Student: What surface does this minibinder cover?

Tutor: It lies along a strand and the neighbouring loops of ureidoglycolate hydrolase from the Rhizobium/Agrobacterium group. All structures and binding outcomes here are predictions, with no measurements behind them.

Student: The target sequence is: MDRIIQPLTQREFAGFGDVIEHEGDQRRRALSIDFIDAQDDMRRAFWVSKVSEAATLPTKVTQLERHPYSDQGFVPLRDTRFLVVVCPDDAKGDPDVERIKAFVAEPGQGVIYRRNVWHAPLSALTAPAEFFVTMGVTDKADNDEFFELATPLGISSGG

The starting binder is: SSSSSSSPASSSEVAEVRALMDELETSYKAAAADPDAPKSAYLRIIELMNEITRMFRARRYSLADKRRFKRLYRGAKRVLREYRERKEAQQ

Folding the sequences together gives this model.
């Protein structure tokens, strides 16, 4: 199964979260990164993730992940191109792999994944890259869920 | 109904998830030890990883069972990664 990357736009991404960029005429565009009170120690965390090696297209995705208790935000700290791969649920709550979408985020764009949205692990197309990351965390439960793709998904550029 | 918690797993559900974890462990260790293991062996490993994950999503299990699954998951992922690398090297 292959997907050709498309530009990351709010319209095409809206079912999965928000693109972090300014849009419209206001001075501020309001965004949110929320979590639910799944555990009594839920709290907001921030960190910087380092990506030392860039992926080269075409590349393969073998695993998806999601965070059952929290939205998750990624903002590159430098001019960075990165992959955004997302997937709706099927009836069982697994990834509906036939409906996977693949985007490229361009410099100036970050992403917010809504809680429980299946997405590929962070992968940058330029390196070294550094991402400001924020989400709700807890020490009392796993806030990560993984799914292994039986058939690796190929991600390629359209030209 | 619950926004943050699932019901505790029943004794039969605990027994089932432990049996699946036993099979996962046996399966990925056997595949790692057999350079001629068929593709179906790796597909079964994937199926087990995903099924056990679904079981943990649906019910609450002990911390010990969750810790065991994390260890098995890492081992299984290593075996799958090595298999995929061998297949790519043959292209």
């Amino acid at each position: 199964m292959d997907r050709i990357i498309q530009p990351l736009t709010q319209r095409e991404f809206a079912g999965f979260g928000d693109v972090i960029e300014h849009e419209g005429d206001q001075r501020r565009r309001a965004l949110s990164i929320d979590f639910i009170d799944a555990q009594d120690d839920m709290r907001r965390a921030f960190w910087v993730s380092k990506v030392s090696e860039a992926a080269t297209l075409p590349t393969k995705v073998t695993q998806l992940e999601r965070h059952p208790y929290s939205d998750q935000g990624f903002v590159p700290l430098r001019d960075t191109r990165f992959l955004v791969v997302v997937c709706p649920d099927d009836a069982k709550g697994d990834p509906d792999v036939e409906r996977i979408k693949a985007f490229v985020a361009e410099p100036g764009q970050g992403v917010i994944y809504r809680r429980n949205v299946w997405h590929a692990p962070l992968s940058a197309l330029t390196a070294p890259a550094e991402f400001f990351v924020t989400m709700g965390v807890t020490d009392k439960a796993d806030n990560d869920e993984f799914f292994e793709l039986a058939t690796p998904l190929g991600i390629s550029s359209g030209g | 109904s619950s926004s943050s918690s699932s019901s505790p797993a029943s004794s039969s559900e605990v027994a089932e998830v432990r049996a699946l974890m036993d099979e996962l462990e046996t399966s990925y260790k056997a595949a790692a030890a057999d350079p001629d293991a068929p593709k179906s062996a790796y597909l079964r490993i994937i199926e087990l990883m995903n099924e056990i994950t679904r079981m943990f999503r649906a019910r609450r299990y002990s911390l010990a069972d969750k810790r065991r699954f994390k260890r098995l998951y890492r081992g299984a992922k290593r075996v799958l990664r090595e298999y995929r690398e061998r297949k790519e090297a043959q292209q």

The first step changes binder Ser3 to Met and Tyr73 to Thr. What happens?

Tutor: Ser3, in a loop, has no lasting contact, while Tyr73, on helix 3, rests against target Phe146 and Glu148 and hydrogen-bonds to the latter. The modelled interface deteriorates. Met3 reaches target Pro68 and Tyr69, but Thr73 loses touch, and the missing ring probably outweighs the gain.

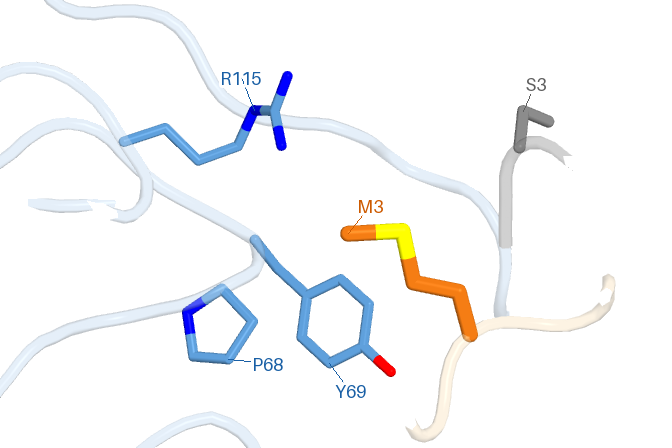
Ser3 to Met near target Pro68 and Tyr69, with the old binder overlaid on the new pose, the old side chain gray, the new orange and target residues blue. Dashes in these pictures mark polar contacts in a single prediction; the text goes by what most predictions agree on, which may be fewer bonds.

Student: What about Asn50 to Phe with Arg57 to Asp?

Tutor: Both sit on helix 2. Asn50 touches target Phe147 and hydrogen-bonds to the Glu148 backbone; Arg57 forms salt bridges with target Asp94 and Glu145. This variant is expected to be a much weaker binder, and it cannot be placed reliably. Asp may repel those acids, but either change could be responsible.

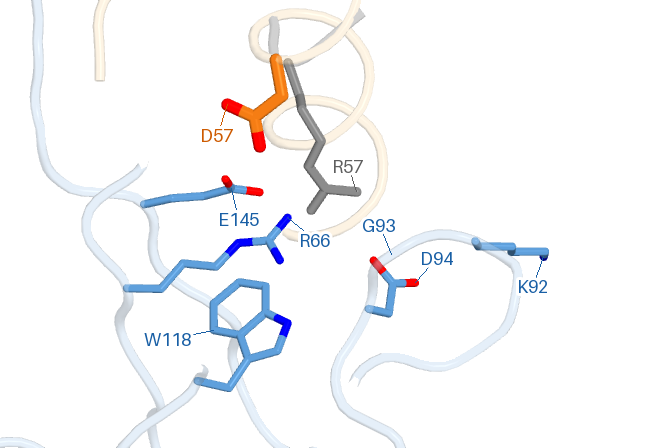
Arg57 to Asp, overlaid on the earlier pose, near target Arg66, Asp94 and Glu145.

Student: And Lys77 to Ala with Arg81 to Gln?

Tutor: On helix 3, Lys77 hydrogen-bonds to target Gln63, while Arg81 has no regular partner. The modelled interface improves, making this the current lead. Neither new residue holds a contact, but binder Leu80 now meets target Glu148, and binder Arg84 bonds with target Thr62 and Glu148. Removing nearby positive charges may help Arg84 settle.

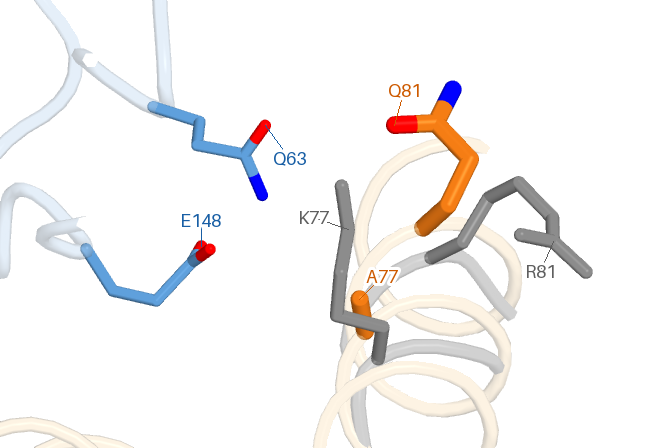
Lys77 to Ala and Arg81 to Gln, with target Gln63 and Glu148.

Student: What does Arg74 to Phe do?

Tutor: Arg74, on helix 3, makes no consistent contact. The modelled interface improves greatly, and the change joins the current lead. Phe74 lies against target Phe146, probably shielding that nonpolar ring from water. Binder Thr53 gains a hydrogen bond to the Phe146 backbone, and binder Leu63 and Lys66 meet target Ala141 and Asp142, although binder Tyr73 loses some packing.

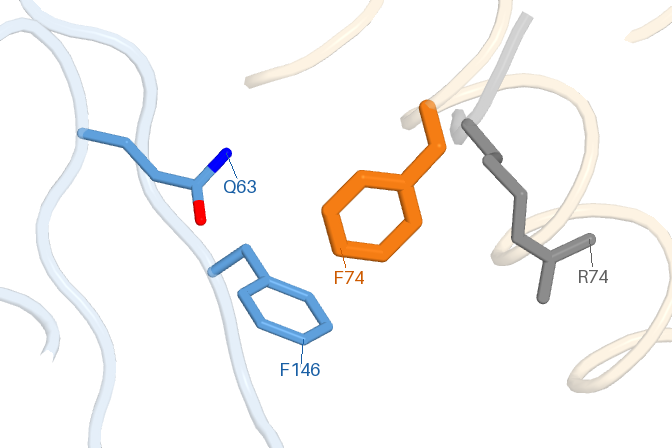
Arg74 to Phe, with target Gln63 and Phe146.

Student: How about Arg57 to His with Tyr73 to Phe?

Tutor: Arg57 has its salt bridges but sits near the similarly charged target Arg66. Tyr73 touches target Gln63 and Phe146 and hydrogen-bonds to Phe147 and Glu148. The result is expected to be a stronger binder, so both changes carry forward. His57 hydrogen-bonds to target Arg66 and Glu145, while Phe73 nestles against target Gln63, Phe146, Phe147 and Glu148. Less repulsion and better ring packing may both contribute.

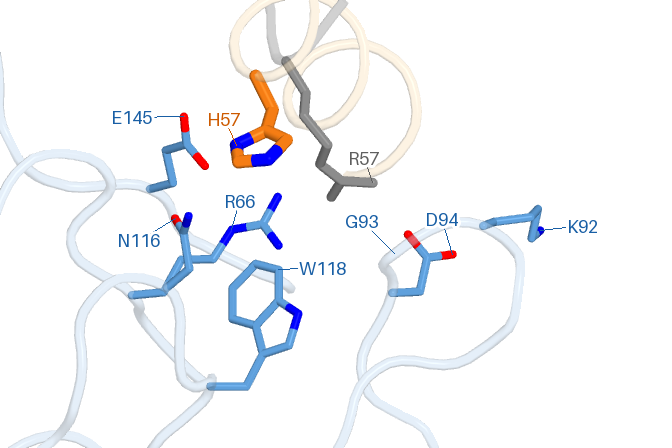
Arg57 to His, with target Arg66, Asp94 and Glu145.

Student: What follows from Asn50 to Trp and Phe74 to Leu?

Tutor: Asn50 holds the backbone of target Glu148, and Phe74 covers target Phe146. The modelled interface deteriorates sharply, with no dependable pose. Trp may crowd the strand and Leu may cover less, but their effects cannot be separated.

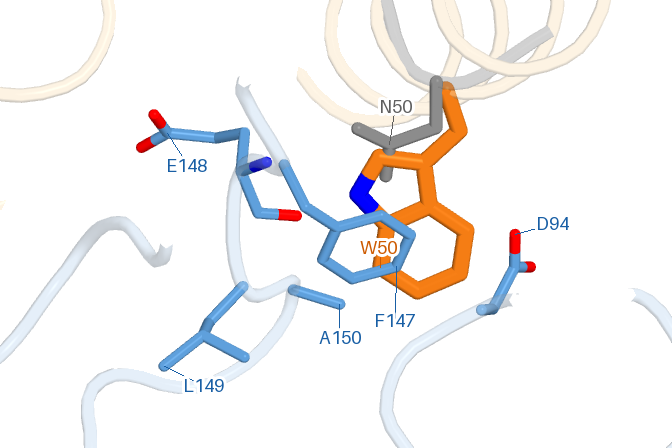
Asn50 to Trp, overlaid on the earlier pose, near target Phe147 and Glu148.

Student: And Asn50 to Val alone?

Tutor: This replaces the amide that sits against target Phe147 and bonds to the strand. A much weaker binder is expected, and its placement is uncertain. Val is small but has no side-chain hydrogen bonding, which suggests that Asn's polar grip matters beyond its size.

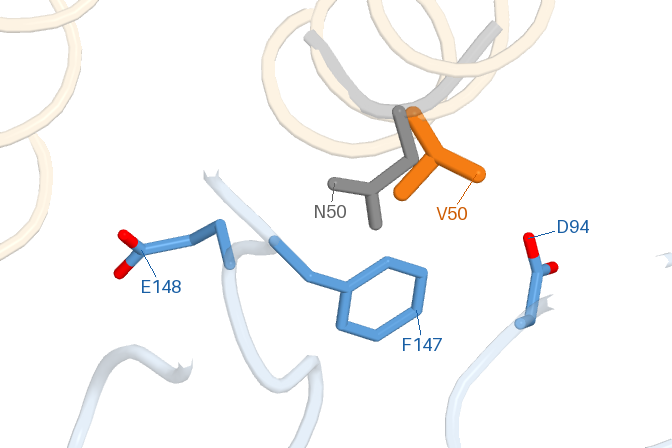
Asn50 to Val, overlaid on the earlier pose, near target Phe147 and Glu148.

Student: What about Asn50 to Tyr with Thr53 to Val?

Tutor: These helix 2 residues hydrogen-bond to the target backbone, at Glu148 and Phe146 respectively. The modelled interface deteriorates severely, and no trustworthy arrangement emerges. Val lacks Thr's hydroxyl and Tyr holds its own much farther out than Asn's amide, so both bonds may be lost.

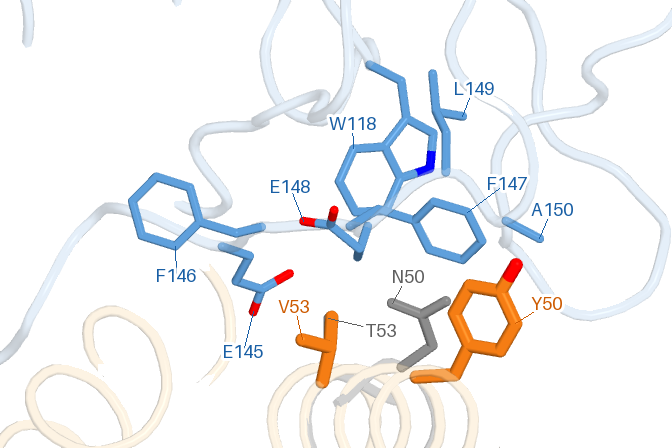
Asn50 to Tyr and Thr53 to Val, overlaid on the earlier pose, along target Phe146 to Glu148.

Student: How does Arg84 to Val fare?

Tutor: From helix 3, Arg84 forms a salt bridge with target Glu148, bonds to the Leu149 backbone and leans on Pro152. The variant is expected to be a far weaker binder. Its pose is unresolved, but a short, uncharged side chain presumably cannot replace those polar links.

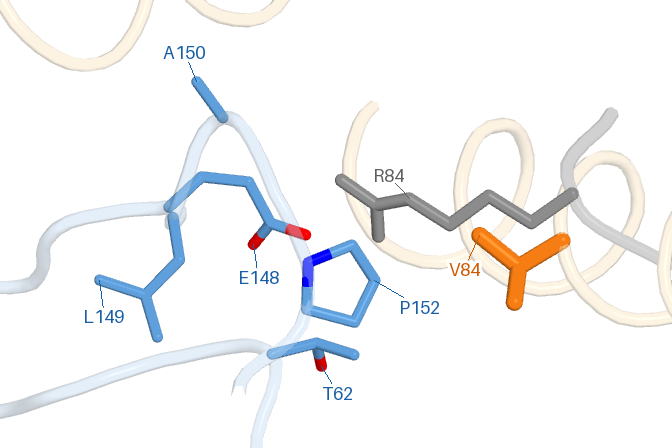
Arg84 to Val, with target Glu148, Leu149 and Pro152.

Student: And His57 to Gln?

Tutor: His57 touches and hydrogen-bonds to target Arg66 and Glu145. The modelled interface deteriorates greatly. Gln keeps Glu145 but loses Arg66, so the ring seems better shaped to span the pair. Binder Leu63 picks up target Lys140, while binder Lys70 loses its salt bridge to target Asp142.

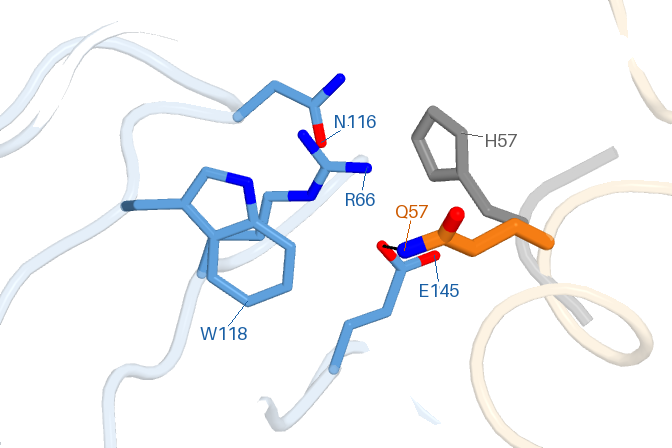
His57 to Gln, with target Arg66 and Glu145.

Student: This step changes Phe73 to Tyr and Gln81 to Arg. What is predicted?

Tutor: Phe73 lies against target Gln63 and Phe146 through Glu148, while Gln81 only grazes target Thr62. The design is expected to be a weaker binder. Tyr73 regains hydrogen bonds but gives up packing with Gln63 and Glu148, and Arg81 finds no partner. Those bonds may not repay the cost of taking a hydroxyl out of water, though the added charge could also matter.

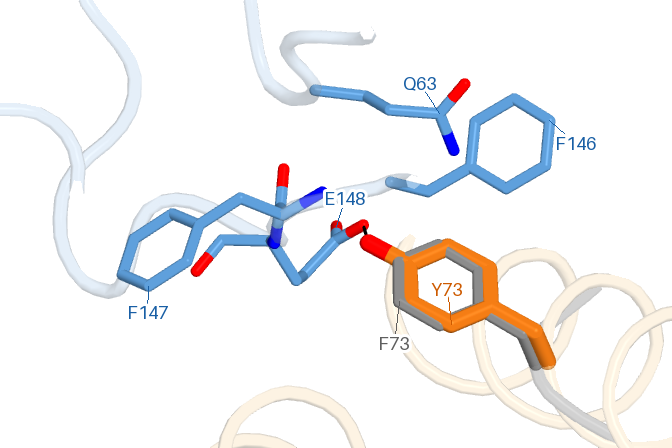
Phe73 to Tyr, with target Gln63, Phe146, Phe147 and Glu148.

Student: What does Glu88 to Asn do?

Tutor: Glu88, on helix 3, just brushes target Lys60. The modelled interface is essentially unchanged, and the current lead keeps Glu. Asn makes no lasting contact, so this position probably contributes little.

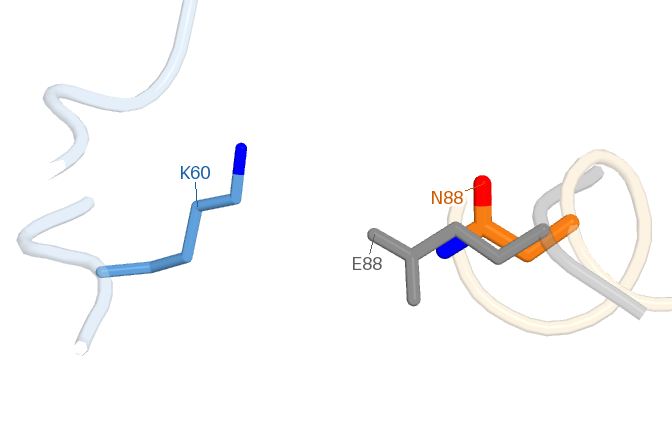
Glu88 to Asn, with target Lys60.

Student: And Phe73 to Gly?

Tutor: The ring fills the space beside target Gln63 and Phe146 through Glu148. Without it, a much weaker binder is expected. Gly73 holds no contact, the binder shifts, and its Arg54, Leu63 and Lys66 lose interactions. The ring likely seats the helix, which flexible Gly may also destabilize.

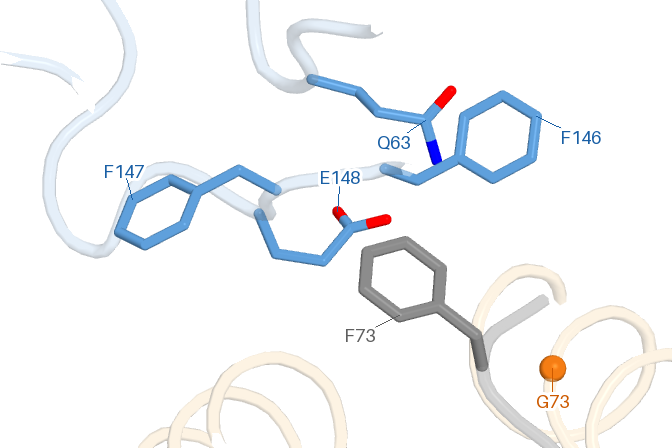
Phe73 to Gly, with target Gln63, Phe146, Phe147 and Glu148.

Student: How about Ile46 to Met with Leu63 to Arg?

Tutor: Ile46, on helix 2, rests on target Glu148 and Ala150; Leu63, on helix 3, meets target Ala141. The modelled interface deteriorates badly. Met46 keeps the same partners, while Arg63 switches to a hydrogen bond with the target Asp139 backbone. Binder Arg54 loses packing and binder Lys70 a salt bridge, hinting at a wider disturbance from either change.

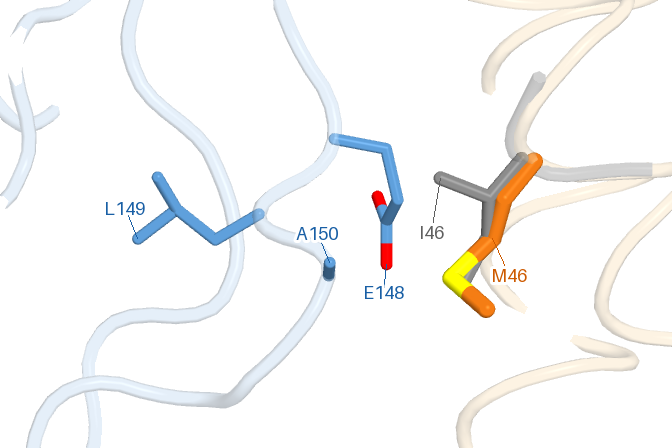
Ile46 to Met, with target Glu148, Leu149 and Ala150.

Student: What about Asn50 to Arg with His57 to Arg?

Tutor: Asn50 engages target Phe147 and Glu148, and His57 spans target Arg66 and Glu145. This is expected to be a far weaker binder. Arg50 preserves Asn's contacts, backbone bond included, while Arg57 recovers its salt bridges and again sits near Arg66. Binder Ile46, Arg54 and Lys70 lose interactions. Repulsion or the strain of fitting longer side chains could explain it.

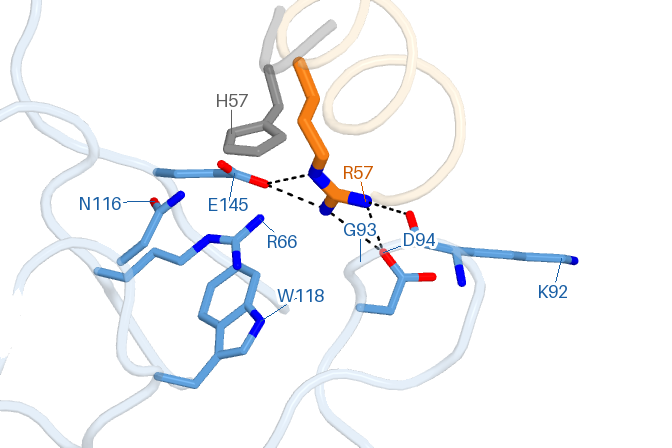
His57 to Arg, with target Arg66, Asp94 and Glu145.

Student: And Arg54 to Asn?

Tutor: Arg54, on helix 2, lies against target Asp94 in a salt bridge, despite target Lys92 nearby. The modelled interface deteriorates steeply. Asn54 manages only a hydrogen bond to Asp94, and binder Lys70 loses its bridge to target Asp142. Charge and reach both appear useful here.

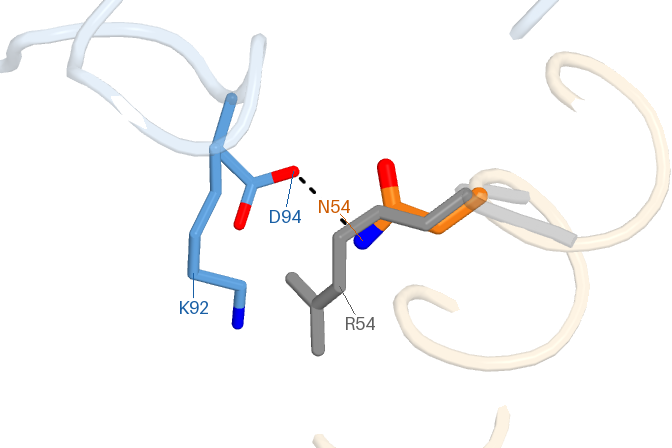
Arg54 to Asn, with target Lys92 and Asp94.

Student: What happens with Ile46 to Tyr and Phe74 to Tyr?

Tutor: Ile46 contacts target Glu148 and Ala150, and Phe74 contacts target Phe146. The variant is expected to be a much weaker binder, with no convincing placement. Extra bulk at 46 or a poorly accommodated hydroxyl at 74 might be the cause.

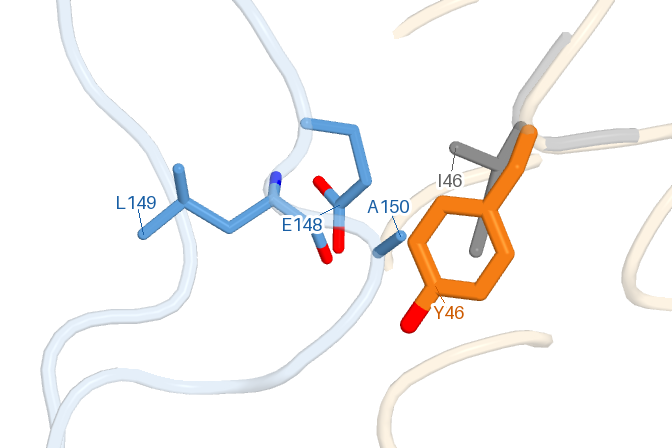
Ile46 to Tyr, overlaid on the earlier pose, near target Glu148 and Ala150.

Student: Which design comes out best overall?

Tutor: The one carrying Arg57 to His, Tyr73 to Phe, Arg74 to Phe, Lys77 to Ala and Arg81 to Gln, which is expected to be a far stronger binder than the start.

Its sequence is: SSSSSSSPASSSEVAEVRALMDELETSYKAAAADPDAPKSAYLRIIELMNEITRMFHARRYSLADKRRFKRLFFGAARVLQEYRERKEAQQ

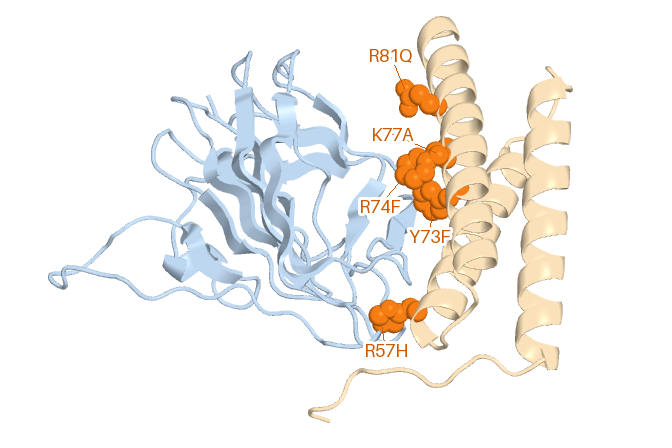
The final complex, with the target pale blue, the binder pale orange and side chains that differ from the start as orange spheres.

Student: So what does this target want from a binder?

Tutor: The predictions favor a close fit along the target strand from Glu145 to Glu148. On the binder, that means compact polar Asn50 and Thr53 bonding to the strand's backbone, with nonpolar rings at 73 and 74 covering target Phe146. Binder Ile46, Met49, Leu63 and Leu80 add packing.

Around that core, they favor binder His57 between target Arg66 and Glu145, and long positive side chains facing acids: binder Arg54 at target Asp94, Lys70 at Asp142 and Asp144, and Arg84 at Glu148.

They argue against short neutral replacements at binder positions 54 and 84, losing the ring at 73, Val at 50 and Gln at 57. Bulky residues at 50, charged ones at 57 and Tyr at 73 or 74 also look unfavorable, though that evidence comes only from paired changes.